# Reworking an antibody interface against glutaredoxin

The target is a glutaredoxin from Bacillota: MKFYGTMVCPDCVKAREALNAAGVLFDYVDITVSTANMKEFLYLRDTHREFDAVKKAGAIGVPCFLQEDGSVVLDPQTLLEAAQQ

The starting binder is an antibody Fv: VH: DVQLVESGGGLVQPGGSRKLSCAASGFTFSRHDMHWVRQAPEKGLEWVAYISSLGLYTYYADTVKGRFTISRDNPKNTLFLQMTSLRSEDTAMYYCARDAEFENSNAHRMDVWGAGTTVTVSS VL: DIQLTQSPASLAVSLGQRVTISCRASESLLKSKKNALQWYQQKPGQPPKLLIYAAKNLESGVPARFSGSGSGTDFSLNIHPVEEDDIAMYFCQQTLKIPFTFGGGTKLEIK

Computed backbone of the complex, before any changes:
Amino acid sequence: MKFYGTMVCPDCVKAREALNAAGVLFDYVDITVSTANMKEFLYLRDTHREFDAVKKAGAIGVPCFLQEDGSVVLDPQTLLEAAQQ
Amino acid sequence: DVQLVESGGGLVQPGGSRKLSCAASGFTFSRHDMHWVRQAPEKGLEWVAYISSLGLYTYYADTVKGRFTISRDNPKNTLFLQMTSLRSEDTAMYYCARDAEFENSNAHRMDVWGAGTTVTVSS
Amino acid sequence: DIQLTQSPASLAVSLGQRVTISCRASESLLKSKKNALQWYQQKPGQPPKLLIYAAKNLESGVPARFSGSGSGTDFSLNIHPVEEDDIAMYFCQQTLKIPFTFGGGTKLEIK
Repeated sequence: MKFYGTMVCPDCVKAREALNAAGVLFDYVDITVSTANMKEFLYLRDTHREFDAVKKAGAIGVPCFLQEDGSVVLDPQTLLEAAQQ
Repeated sequence: DVQLVESGGGLVQPGGSRKLSCAASGFTFSRHDMHWVRQAPEKGLEWVAYISSLGLYTYYADTVKGRFTISRDNPKNTLFLQMTSLRSEDTAMYYCARDAEFENSNAHRMDVWGAGTTVTVSS
Repeated sequence: DIQLTQSPASLAVSLGQRVTISCRASESLLKSKKNALQWYQQKPGQPPKLLIYAAKNLESGVPARFSGSGSGTDFSLNIHPVEEDDIAMYFCQQTLKIPFTFGGGTKLEIK
């Protein structure tokens, strides 16, 4: 699972803490450290309808979680609930 | 300079209490989960306790659960281990260890260790 | 609790030889395509030092003569060529499940 975000975003910091404590593994992609990482995130944002409400609100859409099946999750609580089962 | 410095060890009687401190410097302390790990004389390593970066989650080894409390003061860059009801089996070198800040992976790993402080429980 | 069994408990090798240290877990450490297994080196009178994380990733600043392999329940630390600076205890650790247990350690000596 890939975690797209930036640690200047408080929601990303909270997601990291909760997922780490729950033992949910991910590869972190910091969208602010390279244009390659930014382009990976923007491709997801431009091609997945999960971002429609985020785009209307003028938000970035982080944290963003790309699962191995190609699905996108924007709410870390979904991942935490799945890990508890 | 990334550094962890433990203090507060020493000789204590069985049933006594002791509070260990770990002073962190050279990195953003509040971005790292932290651990305590101990090593009895000429023995292996035993993981003792974990605390998340904001202090919201803590875990303990069964051997210390209910007797030890891990805590942190992020503004002061300090990690603590409050030990109570000490037993001779708690005699060890106590290390504080930094969990890695993830760049590419969040697998827990202890990438920086202090030099340790010794706790000796003897009557 | 997940038990980690290291073998051998100790060994002595000549400089320049290859060393293989084994760590076997009581249950699989593979989750989400990652193995939650680390290797540490502890020289006499020093704290442990991280060598390998997630079974095979070399920690920054660790010499390339160290490598990790394996998956699931069976893991190895390889040292080739062995140098005098490698005299130490070596520990594996799992971080899949609390408590984050260590192996019993392997002592490496130069003969």

Binder residues carry the prefix H: for the heavy chain or L: for the light chain, and target residues have none. Numbering runs sequentially along each chain, not by an antibody scheme. Every structure and every change in binding described here is computed, and none has been checked by measurement.

The site includes a target helix bearing R16, E17, A18, N20 and A21, followed by a loop from G23 to F26 and a strand with D27 and Y28. CDR-H1 and CDR-H2 face the helix, CDR-L1 meets the loop and strand, and CDR-H3 spans both regions. Each round makes one or two replacements in the template, meaning the best design so far, and is judged against it.

## The helix face and the neighbouring strand

Round 1. Should H:Y57->R be adopted, the target is predicted to be held far more weakly. In the template, this CDR-H2 tyrosine lies against E17, A18 and A21. Alanines leave a shallow, nonpolar surface on a helix, which a flat ring can cover. The variant cannot be placed reliably on the target, but a flexible, charged arginine is plausibly a poor cover for such a patch.

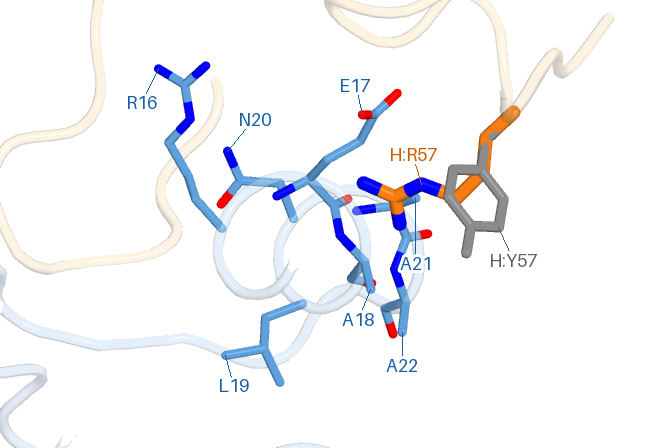
H:Y57->R is overlaid on the template's pose near E17, A18 and A21, with the old side chain in gray, the new one in orange and target residues in blue. Each close-up shows one of several predicted models, with close polar atoms joined by dashes; the discussion ignores those that don't recur across predictions.

Round 2. H:D33->N makes predicted binding far weaker. The aspartate, in CDR-H1, only grazes N20, and the variant yields no dependable structure, so the contacts do not explain the loss. Asparagine has nearly the same shape but is neutral, which suggests that the negative charge matters.

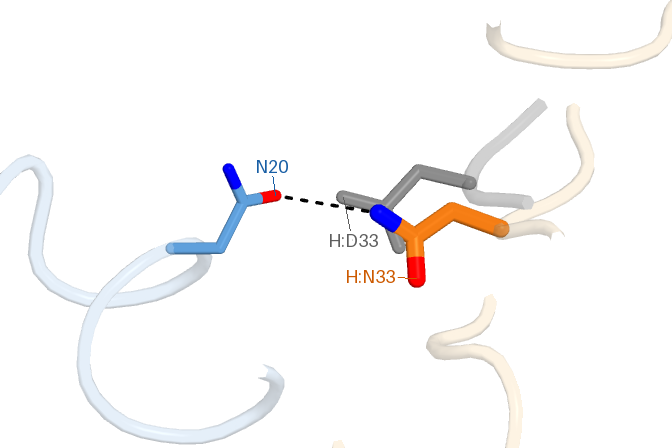
H:D33->N is shown beside target N20.

Round 3. For this binder, L:K34->G is expected to hinder binding. The CDR-L1 lysine rests on L25, hydrogen-bonds to the backbone of F26 and forms a salt bridge with D27. How the variant sits is uncertain, but glycine has no side chain to do any of this, and it may also loosen the loop.

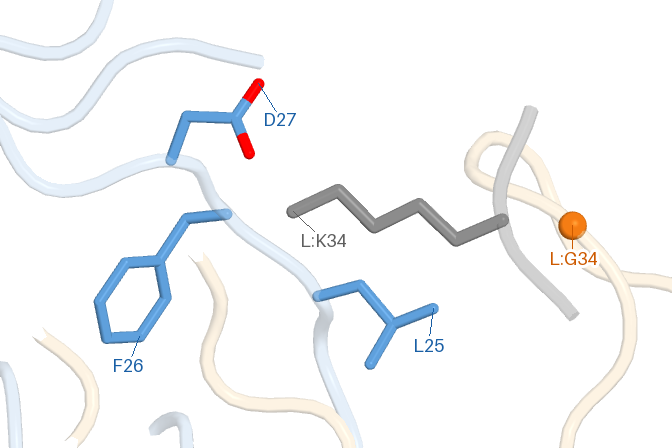
L:K34->G is shown with target L25, F26 and D27.

Round 4. If H:R31->Y and H:Y57->F are made together, the binder is predicted to bind worse. H:R31, in CDR-H1, hydrogen-bonds to R16 through its own backbone, which a tyrosine could in principle also do. Phenylalanine keeps the ring that covers E17, A18 and A21 but drops the hydroxyl. There is no trustworthy pose for the pair, and the loss cannot be assigned to either replacement. The starting design remains the template.

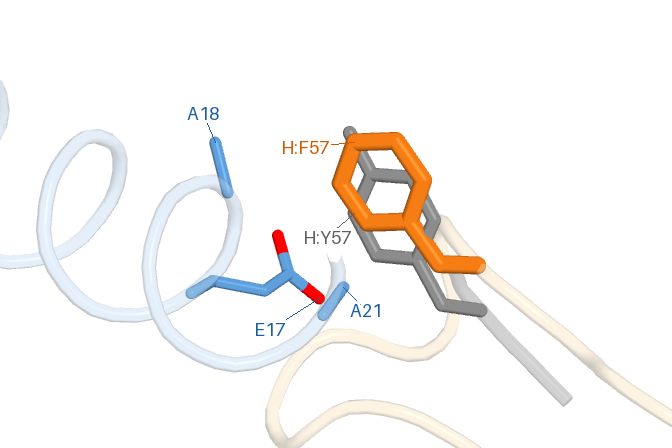
H:Y57->F is shown against target E17, A18 and A21.

## Around E17 and L25

Round 5. Carrying H:S53->I and L:L96->A, the binder is predicted to bind better than the template. The CDR-H2 serine hardly reaches R16 and E17, whereas isoleucine packs against both. Even charged residues have nonpolar stems on which a branched hydrocarbon can rest. Position L:96, in CDR-L3, makes no lasting target contact as either leucine or alanine. The new packing is a plausible reason for the gain, although neither replacement is tested alone. Both enter the template.

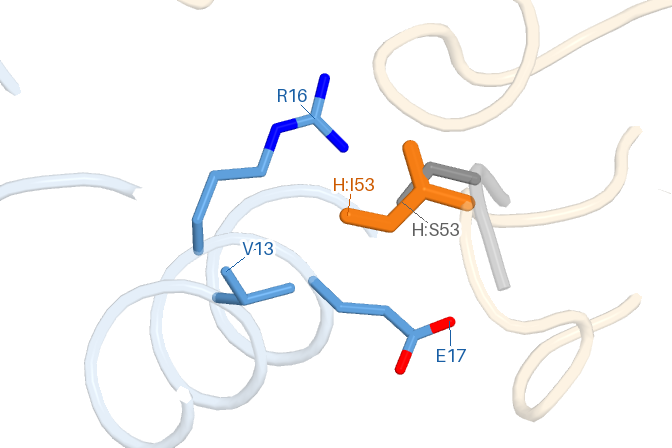
H:S53->I is shown with target V13, R16 and E17.

Round 6. Should L:S32->L be adopted, the target is expected to be held more weakly. The CDR-L1 serine just brushes L25, while leucine packs against it, and elsewhere H:R31 gains contact with M7. These added contacts do not account for the result. A cost in loop shape or solvation is possible, and the serine stays.

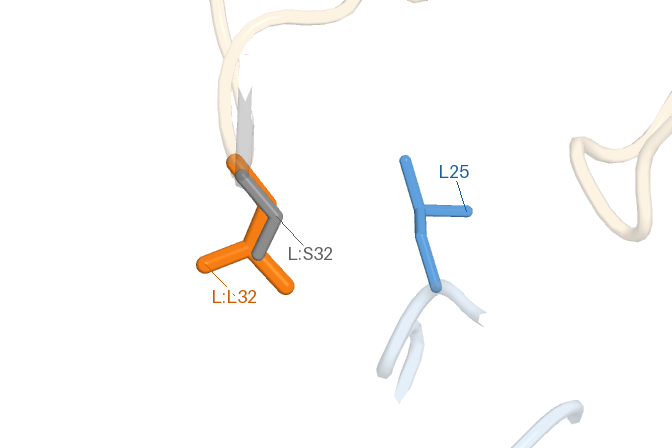
L:S32->L is shown next to target L25.

Round 7. H:L56->S makes computed binding stronger. The CDR-H2 leucine leans on E17 and hydrogen-bonds to it through the binder's backbone. Serine keeps the backbone bond and trades the packing for a side-chain hydrogen bond. H:S52 and the backbone of H:L54 also bond to E17, so a small hydroxyl probably suits this polar cradle better than a bulky hydrocarbon does. The replacement joins the template.

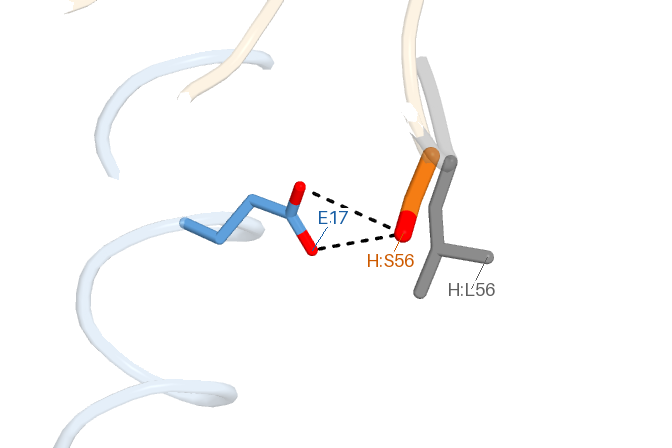
H:L56->S is shown beside target E17.

Round 8. For this binder, H:S56->G with H:Y57->F is predicted to hinder binding severely. Glycine retains the backbone bond to E17 but gives up the side-chain bond, and phenylalanine still covers E17, A18 and A21. The lost hydrogen bond and a floppier loop could explain the drop. However, H:Y57->F also features in the setback of round 4, so the tyrosine hydroxyl may matter in a way the contacts do not reveal.

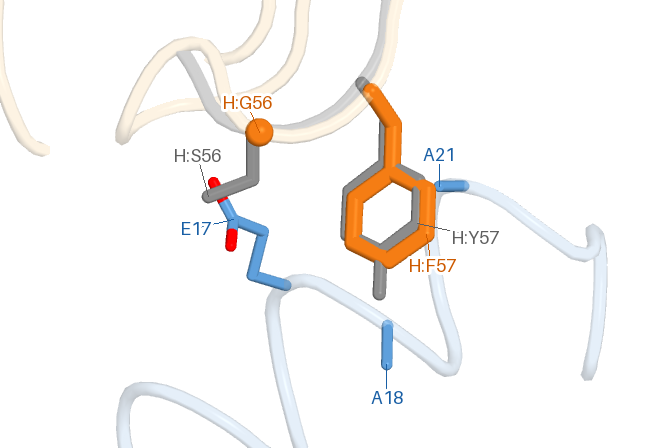
H:S56->G and H:Y57->F are shown with target E17, A18 and A21.

Round 9. If H:S52->K and H:I53->W are made, the binder is expected to bind far worse. In the template, H:S52 sits against E17 and hydrogen-bonds to it, while H:I53 rests on R16 and E17. A lysine might seem a natural partner for glutamate, but both new side chains are much larger than the old ones. Crowding is a reasonable guess, though no reliable pose is available to confirm it.

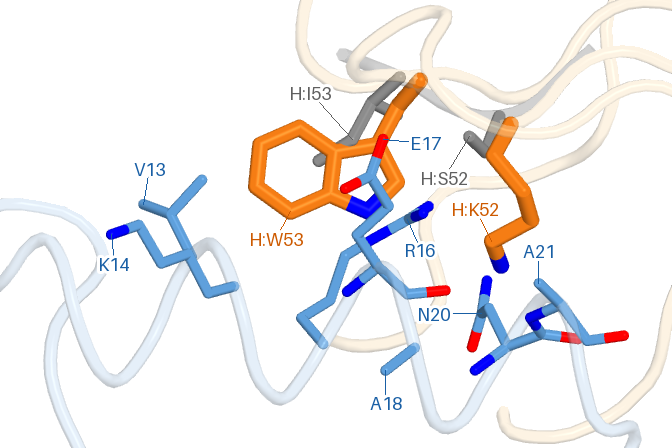
H:S52->K and H:I53->W are overlaid on the template's pose among target residues including V13, R16, E17 and N20.

Round 10. Carrying H:S52->P and H:G55->N, the binder is modelled as binding far worse than the template. Both original residues hydrogen-bond to E17, the serine through its side chain and the glycine through its backbone. Proline removes the hydroxyl and constrains the chain, while asparagine adds bulk where there was none. The variant's placement is unresolved, but either change could distort the turn around E17.

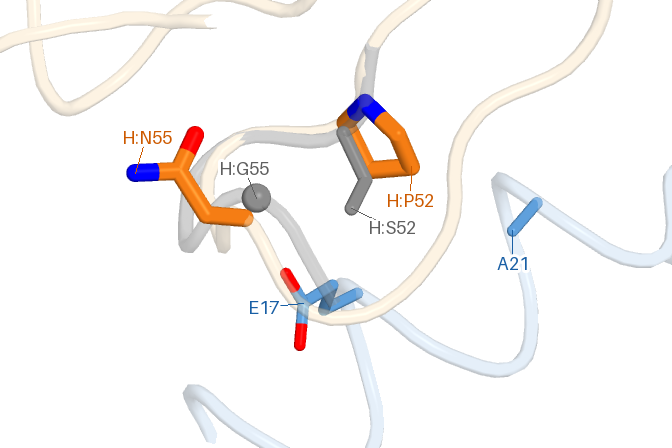
H:S52->P and H:G55->N are overlaid on the template's pose near target E17 and A21.

## From the helix into the L25 loop

Round 11. Should H:A107->E be adopted, the target is predicted to be held about as tightly as before. At this CDR-H3 position, alanine and glutamate alike only skim L25. Nearby, backbone-to-backbone hydrogen bonds form between H:N104 and Y28 and between H:N106 and F26, while H:E103 loses its packing on Y28. These shifts may offset one another, and the template keeps its alanine.

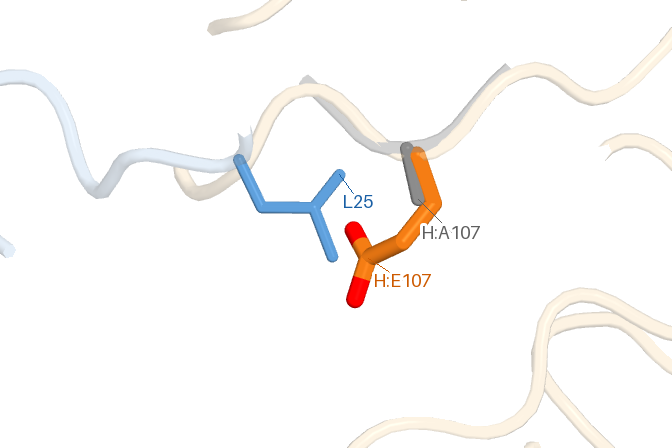
H:A107->E is shown near target L25.

Round 12. H:D33->E makes predicted binding weaker. In the model of the current template, the aspartate forms a salt bridge with R16. Glutamate preserves the bridge and also reaches N20, packing against it and hydrogen-bonding to it, while H:E103 again comes away from Y28. The penalty is milder than for asparagine in round 2. One reading is that charge matters most here, but that a longer side chain disturbs the fit by more than its new contacts repay.

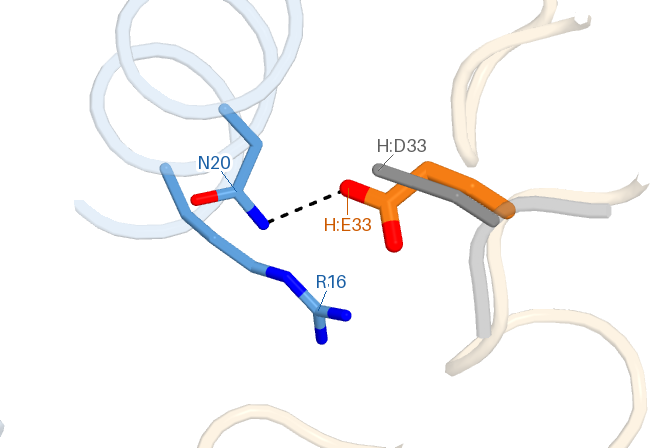
H:D33->E is shown with target R16 and N20.

Round 13. For this binder, H:N106->H with L:K31->R is computed to be roughly binding-neutral. The CDR-H3 asparagine hydrogen-bonds to N20 and to the backbone of V24 and F26, and it lies against L25 and F26. The CDR-L1 lysine bonds to the backbone of G23. Their replacements make only glancing contact with L25. The contacts do not explain why so much can be lost at no apparent cost, and the pair is not carried forward.

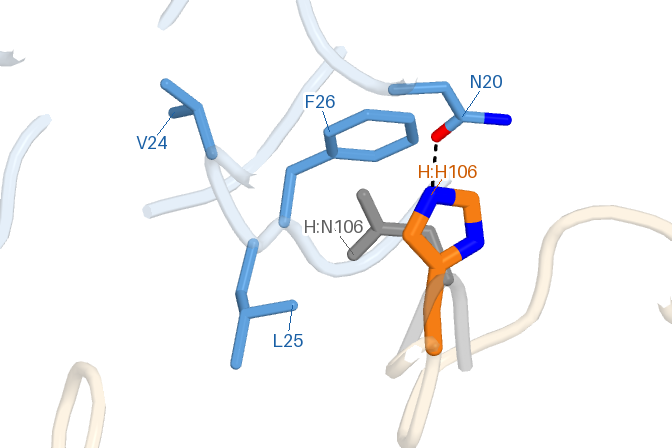
H:N106->H is shown with target N20, V24, L25 and F26.

Round 14. If H:Y57->Q is made, the binder is predicted to bind far worse. Glutamine has no ring to lay across E17, A18 and A21, and the variant finds no convincing position on the target. Since glutamine is neutral, the result suggests that the trouble with arginine in round 1 goes beyond charge: both replacements remove the tyrosine's broad face.

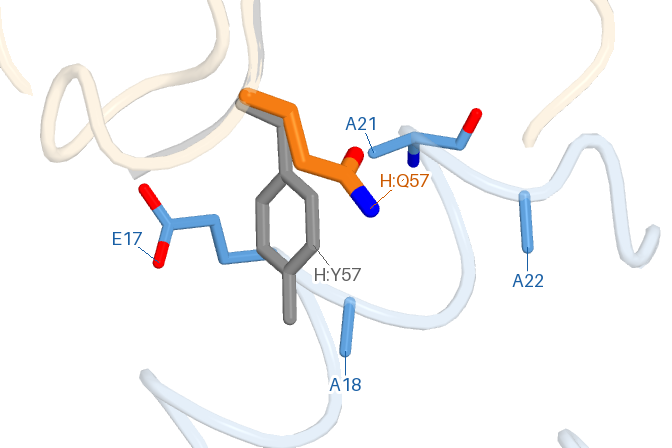
H:Y57->Q is overlaid on the template's pose beside target E17, A18, A21 and A22.

## Across the strand, loop and helix

Round 15. Carrying H:E103->G and L:K31->L, the binder is expected to bind better than the template. The CDR-H3 glutamate packs against Y28 but also lies close to the target's D30, which has the same charge. Glycine makes no persistent contact, giving up the packing along with the likely repulsion. In CDR-L1, leucine exchanges the lysine's hydrogen bond to the G23 backbone for nonpolar contact with L25, and L:K34 no longer rests on that residue. Charge relief, leucine-on-leucine packing or both could be responsible. The template takes both replacements.

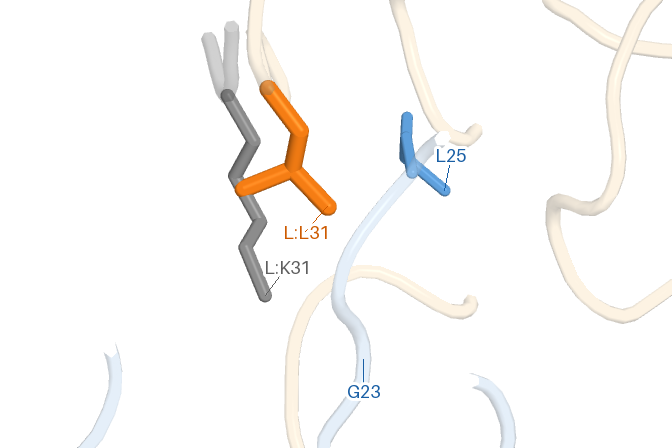
L:K31->L is shown with target G23 and L25.

Round 16. Should H:Y57->D and L:L31->I be adopted, the predicted hold on the target becomes far weaker. Aspartate removes the ring from E17, A18 and A21 and would bring a negative charge near E17. Isoleucine branches closer to the backbone than leucine and might meet L25 differently. No clear pose emerges and the effects cannot be separated, though the earlier losses at H:57 make that position the likelier cause.

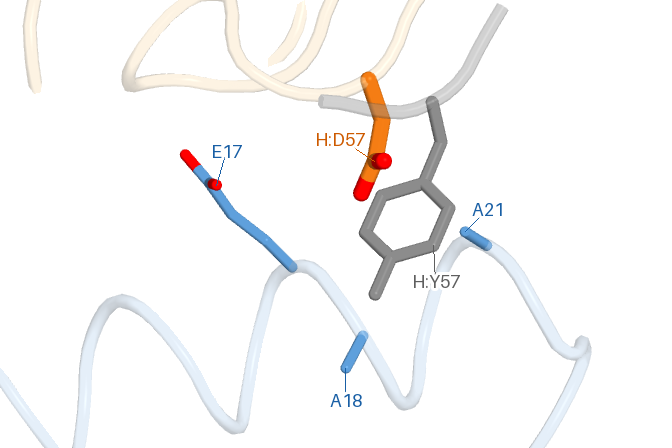
H:Y57->D is shown against target E17, A18 and A21.

Round 17. H:D33->N, now applied to the updated template, again makes computed binding far weaker. Here the aspartate is modelled in only faint contact with N20, and the variant cannot be positioned with confidence, so direct contacts offer little explanation. The salt bridge seen in round 12 suggests that attraction to R16 contributes, although the aspartate could also support the binder's own loops.

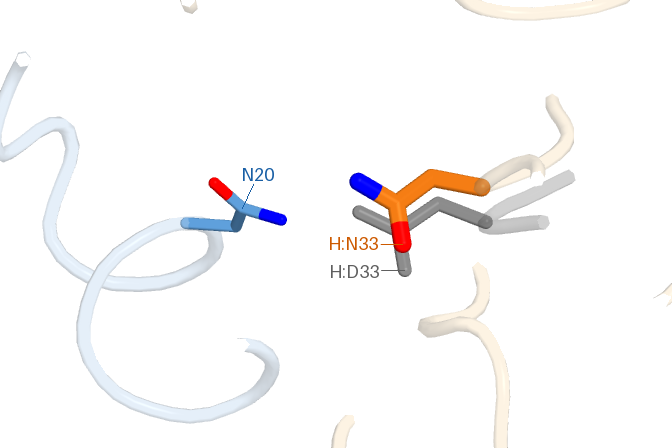
H:D33->N is shown near target N20.

Round 18. For this binder, H:S52->Q with H:N104->R is predicted to hinder binding greatly. The serine nestles against E17 and hydrogen-bonds to it, whereas the CDR-H3 asparagine scarcely meets D27. Arginine might in principle pair with D27, but there is no dependable structure to show it. Glutamine may simply be too long for the serine's place. That fits rounds 9 and 10, although H:S52 is never replaced alone.

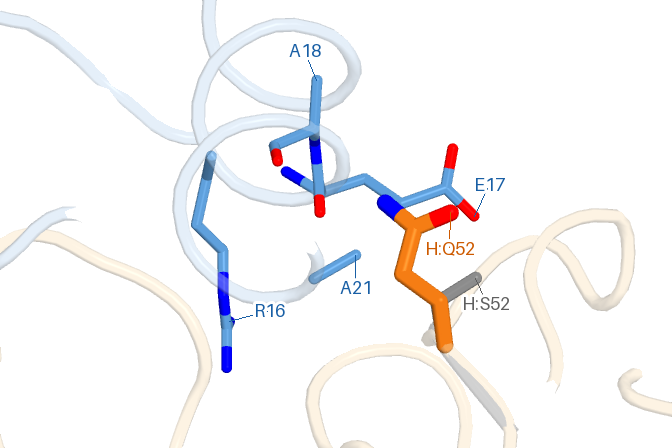
H:S52->Q is overlaid on the template's pose with target R16, E17, A18 and A21.

## The interface as a whole

The best design is the template from round 15, which carries H:S53->I, H:L56->S, H:E103->G, L:K31->L and L:L96->A. It is predicted to bind far better than the starting Fv, and its interface is modelled with confidence.

Its sequence is: VH: DVQLVESGGGLVQPGGSRKLSCAASGFTFSRHDMHWVRQAPEKGLEWVAYISILGSYTYYADTVKGRFTISRDNPKNTLFLQMTSLRSEDTAMYYCARDAEFGNSNAHRMDVWGAGTTVTVSS VL: DIQLTQSPASLAVSLGQRVTISCRASESLLLSKKNALQWYQQKPGQPPKLLIYAAKNLESGVPARFSGSGSGTDFSLNIHPVEEDDIAMYFCQQTAKIPFTFGGGTKLEIK

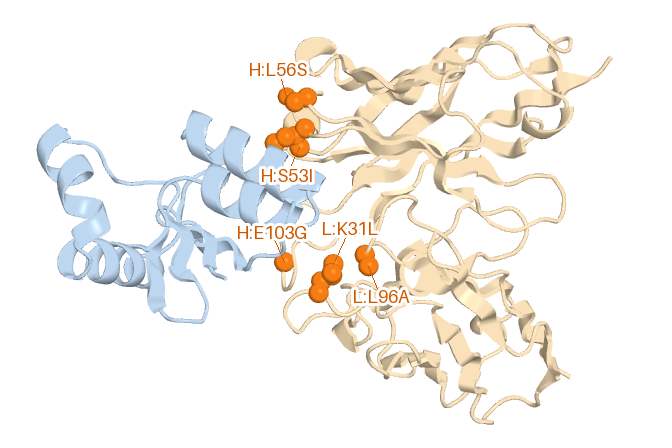
The whole final complex is shown with the target in pale blue, the binder in pale orange and the side chains that differ from the start as orange spheres.

On the helix, the predictions favor a compact CDR-H2 turn around E17. Serines at H:52 and H:56 supply side-chain hydrogen bonds, and the backbone from H:L54 through H:G55 to H:S56 supplies more. Beside this turn, they favor tyrosine at H:57 over A18 and A21, and a short, negative aspartate at H:33. Isoleucine at H:53, adopted as part of a pair, adds packing on R16 and E17. H:Y50, H:Y59, H:F102 and H:H108 also line the modelled interface, but no round tests them.

Along the loop and strand, the favored design has lysine at L:34 to pair with D27. It also combines a nonpolar leucine at L:31 against L25 with glycine at H:103, which removes an acid from the vicinity of D30.

The predictions argue against replacing H:Y57, neutralizing or lengthening H:D33, stripping the side chain from L:K34 or putting leucine at L:32. Paired replacements further caution against bulk or proline in the turn around E17. Extra contacts alone do not ensure better predicted binding, and this target appears to favor side chains whose size and charge match the spot they occupy.